# Study Guide: Designing a Minibinder Against a Bacterial Aspartyl Protease

The target is a bacterial aspartyl protease, possibly one domain of it; such enzymes cut proteins using catalytic aspartates.

Target sequence: MGLFQKKVKVSNSKNPDRFFEGEFWVDTGALYSFIPENELQKIVVMPTSKRNLILADGRQDTRLLGFCDFQIEGLEGGIPCPVIFVPKDSLLLLGATALENFGVEVDPIRKILKPILAVIGGFLASHCEAGKMGQEQCE

The site mixes two characters. V44, M46, P47, L64 and F85 offer greasy surface, while K14, R18, K50 and R63 bring positive charge and E37 and D61 negative charge. Exposed backbone around L40 to P47 and at T62 offers hydrogen bonds.

The binder is a 90-residue helical minibinder. Its helices 1 and 2, with the loop between them, face the target.

Starting binder sequence: ESERESLLRILKYIIVMLEPIRDSDGFDVEEVREPLRFYAEVYVEIMRDARHLLSDEEFRREVRRLYRLVREVARKYGLEDLLEEMERAQ

All structures and binding outcomes here are computed, not measured in a laboratory. Each round tests swaps on the reference, the best design so far. Swapped residues always belong to the binder.

## 1. R9S

Problem: R9 sits on helix 1, and the swap trades a long, charged side chain for a small polar one. Should R9S be avoided?

Solution: No, it is predicted to boost binding, and S9 joins the reference. R9 forms a salt bridge with target D61 and bonds to the backbone of T62, but also lies close to the like-charged R63. S9 gives all that up and only lightly touches target E37. Relief from the repulsion may outweigh the lost salt bridge.

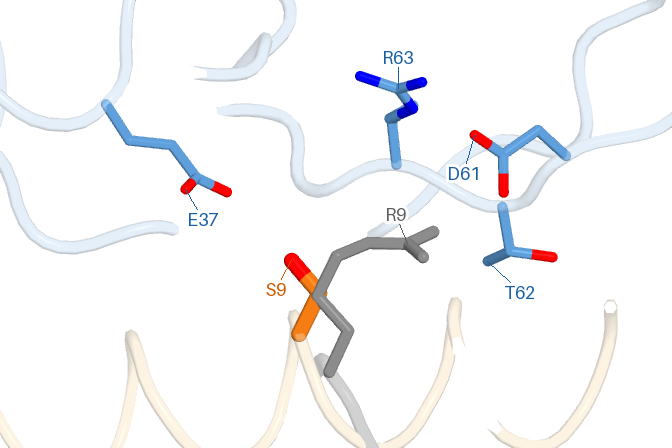
R9S, with the old side chain in gray, the new one in orange and target residues E37, D61, T62 and R63 in blue. Dashes in these pictures mark polar contacts in a single prediction; some don't hold up in repeat predictions, and the text doesn't count them.

## 2. R88A

Problem: R88 lies on helix 4, and alanine removes its charge and most of its length. Claim: the R88A variant is a better binder than the reference. Agree or disagree?

Solution: Disagree; it is predicted to be about equal, so the reference stands. Neither R88 nor A88 has a steady contact with the target, which fits the lack of effect.

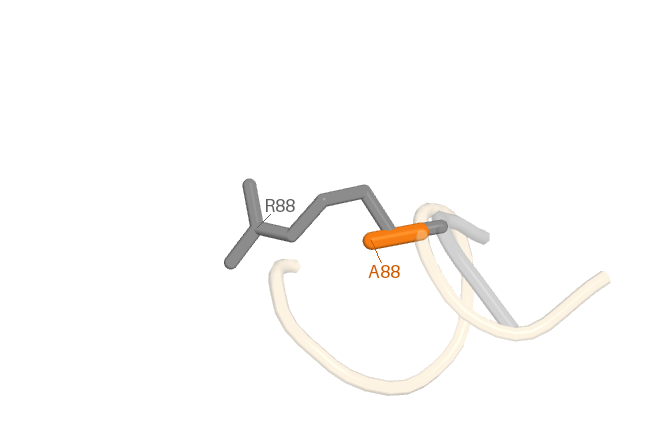
R88A, with no target residue close enough to be drawn.

## 3. S9R, I10M, I21L, F27Y

Problem: Three swaps fall on helix 1, one of them restoring R9, and F27Y falls in the loop after it. Does the combined variant gain or lose affinity for the target?

Solution: It loses affinity by a large predicted margin, and the reference is kept. R9 regains its salt bridge with target D61 and its like-charged neighbor R63. M10 keeps L64 but loses T62, L21 still packs against M46, and Y27 keeps V44 but loses M46. The returning repulsion may contribute, but four swaps together cannot be ranked by blame.

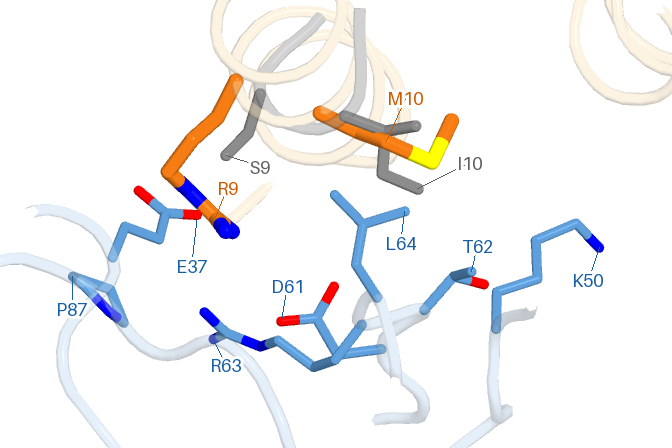
S9R and I10M, with target residues including E37, K50, D61, T62, R63 and L64.

## 4. Y13W, P35R, F38Y, Y39F

Problem: Y13 is on helix 1; the other three positions are on helix 2. Classify the effect of this set on interface affinity: enhancing, neutral or detrimental?

Solution: Detrimental, and strongly so by prediction; the reference is unchanged. In it, Y13 nestles among target E37, Q41, P47, L64 and F85, P35 covers M46 and T48, F38 covers a patch from P47 to K50 plus L64, and Y39 bonds to the backbone of P47. The variant has no reliable modelled pose, so its contacts cannot be compared. Bulk at 13 and charge at 35 are both plausible problems, but neither is isolated.

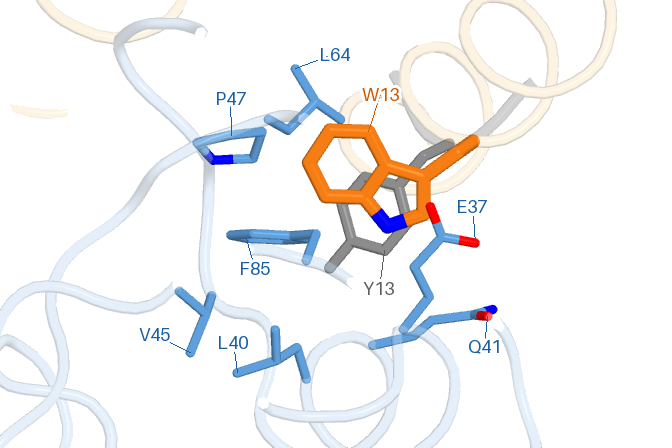
Y13W laid onto the earlier design's pose, with target residues E37, L40, Q41, V45, P47, L64 and F85.

## 5. S6Q

Problem: S6 is near the start of helix 1, and glutamine is a longer polar side chain. For a short report, what is the expected effect of S6Q on binding?

Solution: It is expected to diminish binding, so S6 stays in the reference. Yet Q6 keeps the hydrogen bond to target D61, packs against that residue and adds bonds to the backbone of Q60 and T62. Elsewhere, binder Y13 loses its bond to the backbone of V45. The local contacts do not explain the drop.

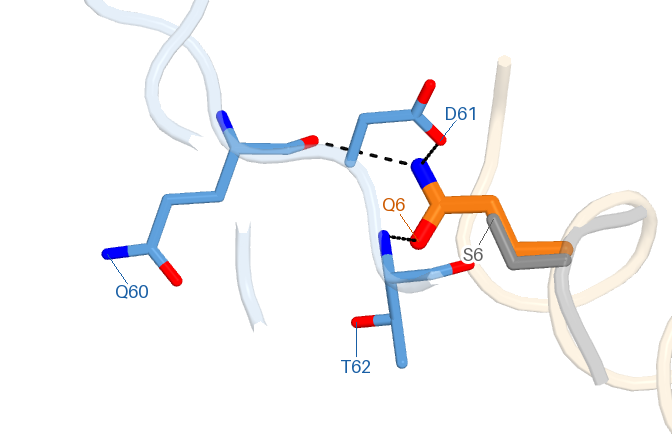
S6Q, with target residues Q60, D61 and T62.

## 6. F38Y

Problem: F38 is on helix 2, and tyrosine adds just one hydroxyl to the ring. Briefly: F38Y and binding?

Solution: It impairs binding, with a large predicted loss, and F38 stays. F38 packs against target P47, T48, S49, K50 and L64; Y38 retains only T48 and S49. New polar contacts to R18, from binder G26 and E31, do not make up for this. The likely reason is that a polar hydroxyl suits this greasy contact poorly. Since this swap was also in round 4, it could account for much of that loss.

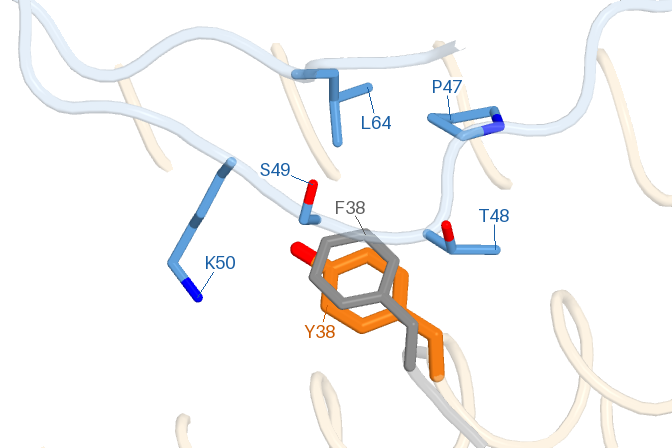
F38Y, with target residues P47, T48, S49, K50 and L64.

## 7. I10L

Problem: I10 is on helix 1; leucine is equally greasy and equally large, but branches differently. Should I10L be avoided?

Solution: Yes, binding is predicted to drop sharply, and I10 remains in the reference. I10 packs against target T62 and L64, while L10 keeps only L64. Binder Y13 also loses its bond to the V45 backbone, though S6 and E31 gain polar contacts. Side-chain shape probably matters here, as greasiness barely changes.

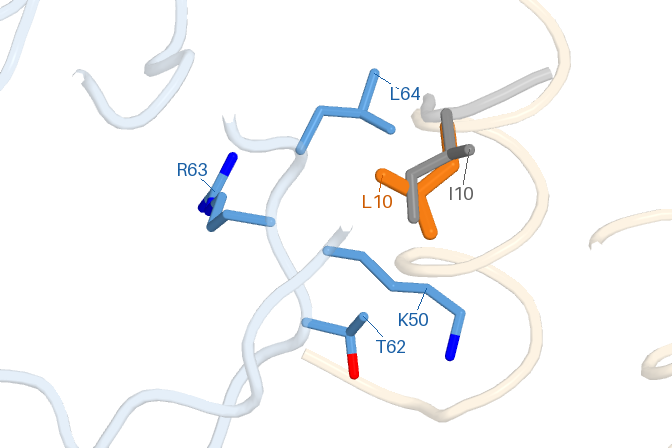
I10L, with target residues K50, T62, R63 and L64.

## 8. S6Q, I10M, P20V, V42F

Problem: The first three swaps are on helix 1 and V42F is on helix 2. Claim: this variant is a better binder than the reference. Agree or disagree?

Solution: Agree, it is predicted to bind better, and all four swaps are carried forward. Q6 bonds to target D61 and the T62 backbone. M10 keeps T62 and L64 and adds K50, which F42 also reaches; V20 grazes V44. Binder Y13 gains contact with L40. The added packing may help, but no single swap earns the credit, and S6Q alone did worse in round 5.

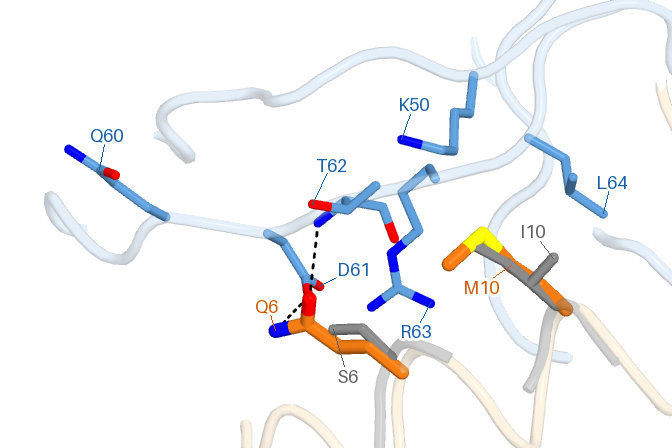
S6Q and I10M, with target residues K50, Q60, D61, T62, R63 and L64.

## 9. Y13F, P35A, Y39M

Problem: Y13 is on helix 1, P35 and Y39 on helix 2. Does the variant gain or lose affinity for the target?

Solution: It loses affinity, by prediction, and the reference holds. F13 still packs against target E37, P47, L64 and F85, but drops Y13's bonds to the backbone of L40, Q41 and V45. M39 likewise loses the bond to the P47 backbone, and A35 loses T48. Two missing hydroxyls are a reasonable explanation, though the swaps are not separated.

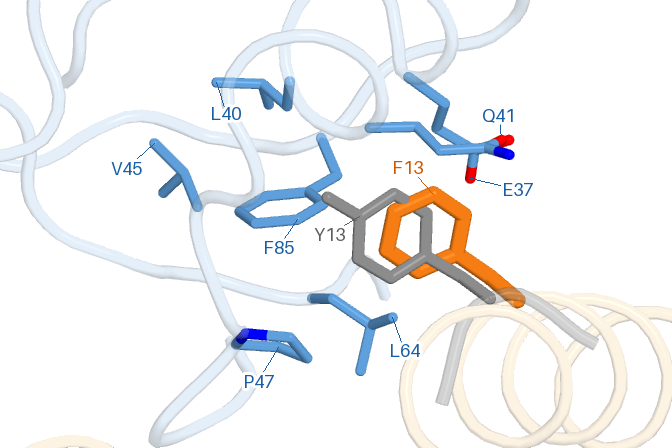
Y13F, with target residues E37, L40, Q41, V45, P47, L64 and F85.

## 10. M10W, I14A, F38Q, E45D

Problem: Positions 10 and 14 are on helix 1, 38 and 45 on helix 2. Classify the effect of this set on interface affinity: enhancing, neutral or detrimental?

Solution: Detrimental, with a large predicted loss; none of the swaps is kept. In the reference, M10, I14 and F38 all pack against target L64, and E45 pairs with K50. The variant yields no dependable pose. Polar Q38 and the much smaller A14 would both be expected to weaken greasy packing, but the shares are unknown.

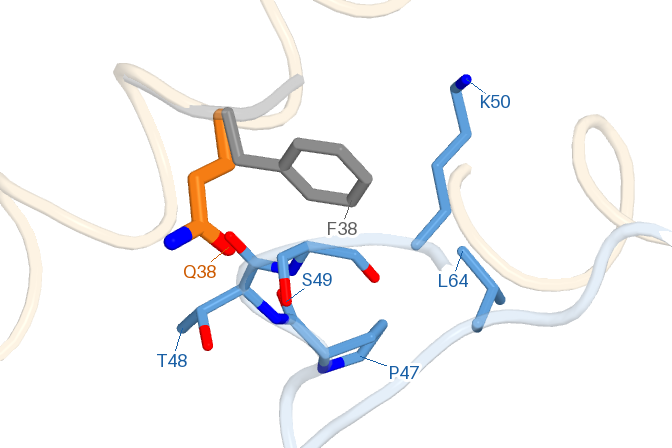
F38Q laid onto the earlier design's pose, with target residues P47, T48, S49, K50 and L64.

## 11. Q6R, F27H, E31S, E45D

Problem: These swaps touch helix 1, the loop and, twice, helix 2. What is their expected combined effect on binding, in one line?

Solution: They are expected to have no effect, and the reference does not change. R6 forms a salt bridge with target D61 but also packs against R63. H27 and S31 keep only faint contact with M46 and K14, while D45 preserves the salt bridge with K50. Gains and losses may cancel, so this does not show that each swap is harmless alone.

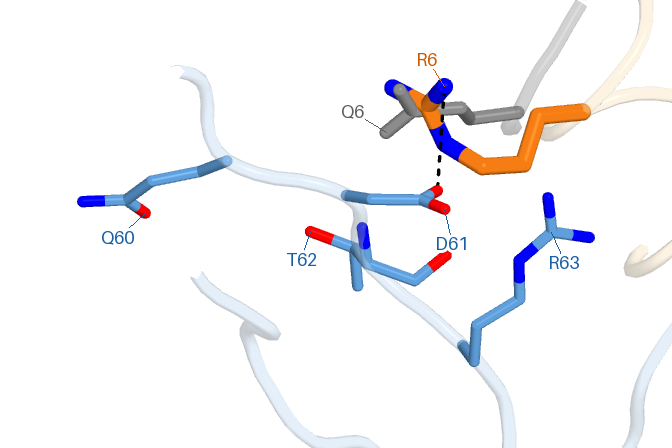
Q6R, with target residues Q60, D61, T62 and R63.

## 12. M10F, V16I, Y39F

Problem: Positions 10 and 16 are on helix 1, and 39 is on helix 2. Briefly: this trio and binding?

Solution: It impairs binding, by prediction, so the reference stays. F10 keeps target K50, T62 and L64 and adds R63, and I16 still packs against Q41. F39, however, loses the bond to the P47 backbone, and binder Y13 loses L64. The missing hydroxyl at 39 is a plausible contributor, not a proven one.

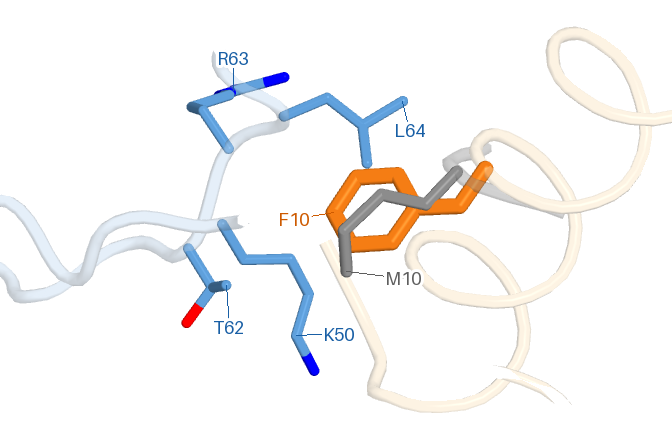
M10F, with target residues K50, T62, R63 and L64.

## 13. E31D

Problem: E31 is on helix 2, and aspartate is one carbon shorter with the same charge. Should E31D be avoided?

Solution: Not necessarily; it is predicted to be neutral, and E31 stays in the reference. Both side chains pack against target K14. Keeping the negative charge beside a lysine probably explains the tolerance.

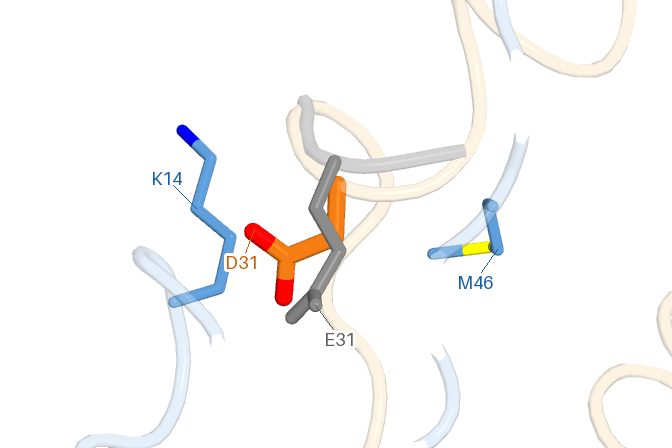
E31D, with target residues K14 and M46.

## 14. I21L, E31A, Y39R, E45D

Problem: I21 is on helix 1; the other three positions are on helix 2. Claim: this variant is a better binder than the reference. Agree or disagree?

Solution: Disagree; it is predicted to bind far worse, and the reference is kept. There, I21 packs against target M46, E31 against K14 and Y39 against P47, while E45 pairs with K50. The variant's pose is too uncertain to read. Y39R places a charge where an aromatic ring met P47, a likely strain, but the swap is not tested alone.

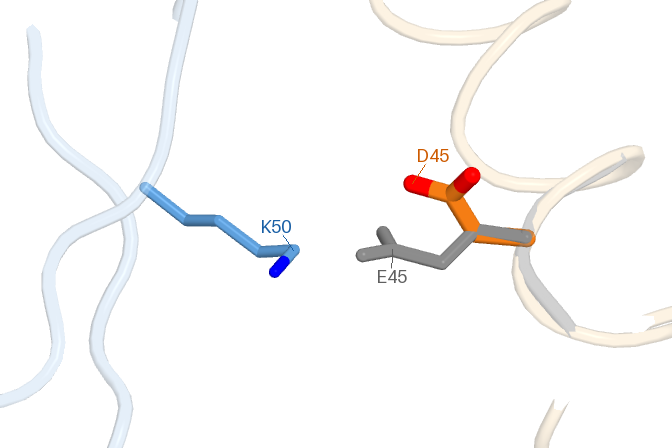
E45D laid onto the earlier design's pose, with target residue K50.

## 15. S9F, F38Q, F42L

Problem: S9 is on helix 1, F38 and F42 on helix 2. Does the variant gain or lose affinity for the target?

Solution: It loses a great deal of affinity, by prediction, and nothing carries over. In the reference, S9 barely meets target E37, F38 covers P47 to K50 and L64, and F42 packs against K50. No trustworthy pose emerges for the variant. Replacing greasy F38 with polar glutamine is a reasonable suspect, as is the bulk of F9.

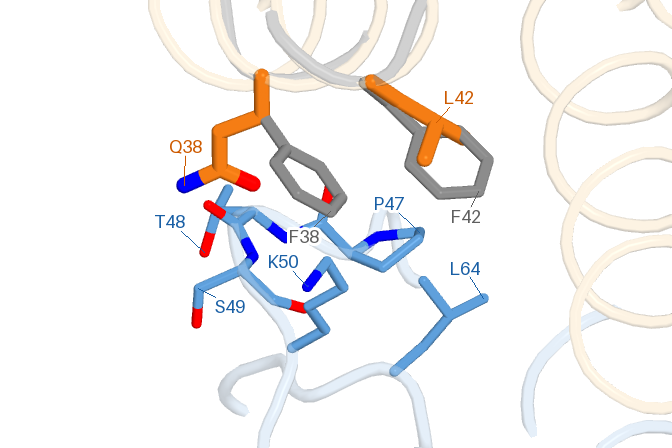
F38Q and F42L laid onto the earlier design's pose, with target residues P47, T48, S49, K50 and L64.

## 16. S9L, Y13G, F38L

Problem: Positions 9 and 13 are on helix 1, and 38 is on helix 2. Classify the effect on interface affinity: enhancing, neutral or detrimental?

Solution: Detrimental, with a large predicted loss; the reference survives. Y13 packs against six target residues, from E37 to F85, and bonds to the backbone of L40, Q41 and V45. Glycine has no side chain to do either, which probably matters, but all three swaps are confounded and the pose is unreliable.

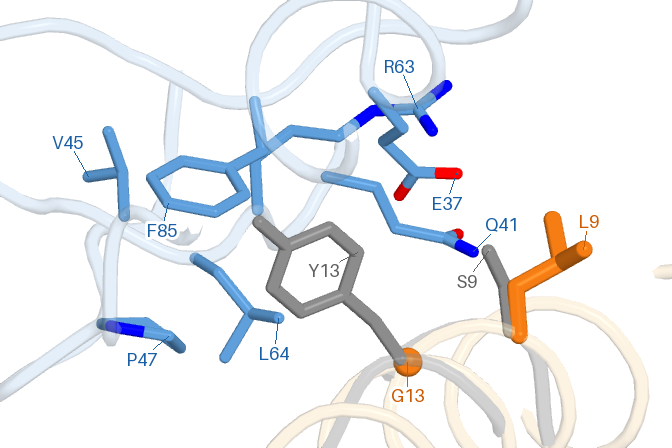
S9L and Y13G laid onto the earlier design's pose, with target residues including E37, Q41, V45, P47, L64 and F85.

## 17. Q6M, M17R, E34D

Problem: Q6 and M17 are on helix 1, and E34 is on helix 2. What effect on binding should a brief report expect?

Solution: Expect binding to be greatly diminished; the reference is unchanged. M17 packs against target Q41, V44 and M46, Q6 bonds to D61, and E34 just reaches T48. The model finds no convincing pose for the variant. A charged arginine suits the greasy V44 and M46 poorly, though M6 also gives up polar chemistry near D61.

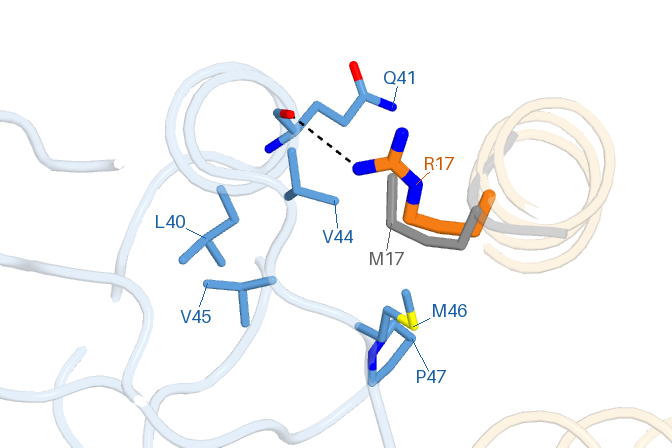
M17R, with target residues L40, Q41, V44, V45, M46 and P47.

## 18. E62D

Problem: E62 is on helix 3, and the swap shortens the side chain while keeping its charge. Briefly: E62D and binding?

Solution: No effect is predicted, and the reference stays as it is. Neither version has a steady contact with the target, so a neutral result is unsurprising.

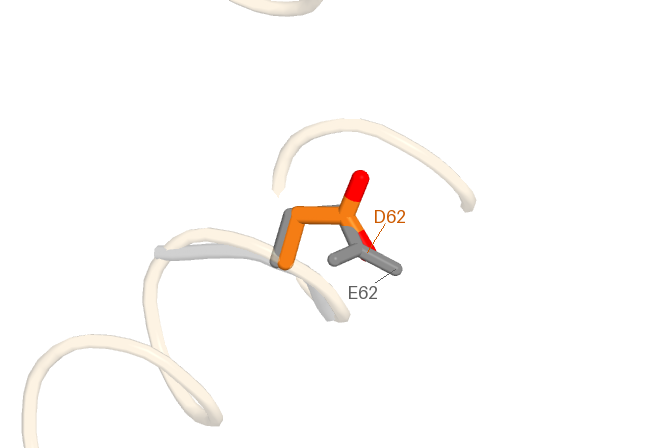
E62D, with no target residue close enough to be drawn.

## 19. G26E, F27Y, E31D

Problem: G26 and F27 are in the loop, and E31 is on helix 2. Should this trio be avoided?

Solution: No, it is predicted to boost binding, and all three swaps enter the reference. E26 forms a salt bridge with target R18, and Y27 bonds to R18 while still packing against M46, though it loses V44. D31 now pairs with K14. Added negative charge near two basic residues is a likely reason. E31D alone was neutral in round 13, so the gain depends on G26E, F27Y or the combination.

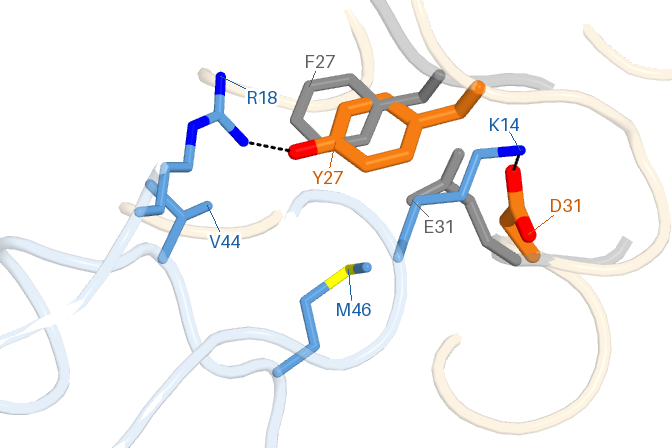
F27Y and E31D, with target residues K14, R18, V44 and M46.

## The final design

The reference after round 19 is the best design overall, predicted to bind far better than the start. It carries S6Q, R9S, I10M, P20V, G26E, F27Y, E31D and V42F.

Final binder sequence: ESEREQLLSMLKYIIVMLEVIRDSDEYDVEDVREPLRFYAEFYVEIMRDARHLLSDEEFRREVRRLYRLVREVARKYGLEDLLEEMERAQ

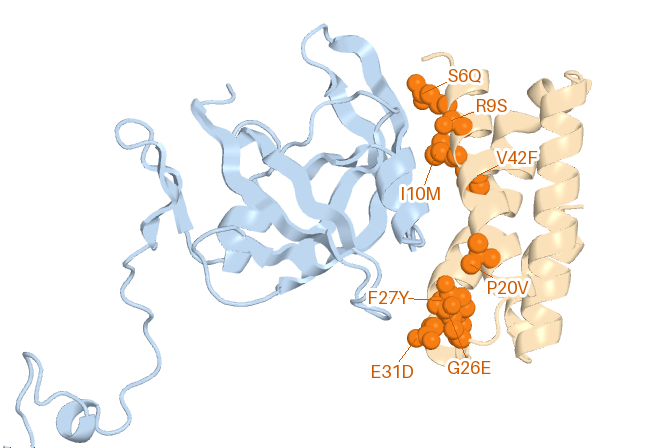
The whole final complex, with the target in pale blue, the binder in pale orange and the side chains that differ from the start as orange spheres.

## What this target wants from a binder

The predictions favor a greasy, aromatic core with well-placed polar edges. Position 38 has the clearest lesson: it wants phenylalanine against target P47, K50 and L64, since a single added hydroxyl is costly. Position 13 favors tyrosine, which combines packing with bonds to the target's backbone; tryptophan, phenylalanine and glycine all appear only in weaker variants, never alone. Tyrosine at 39 has similar, equally unisolated support.

Position 10 needs a greasy side chain of the right shape beside T62 and L64. Leucine fails alone, while methionine succeeds in one combination and not in another. Position 17 suits methionine against V44 and M46, and arginine there is a doubtful choice.

Charge needs matching to its neighbors. Acids suit position 31 near K14, position 26 near R18 and position 45 near K50. At position 9, small serine is favored over arginine, which sits near R63; larger greasy residues there appear only in failed combinations. Position 6 tolerates glutamine in good company, though not alone in the early background.

Avoid putting polar or charged groups into the greasy core, and do not judge a swap by its contact list alone: round 5 gains contacts yet is predicted to bind worse. Positions 62 and 88, away from the interface, offer little leverage in the swaps tried.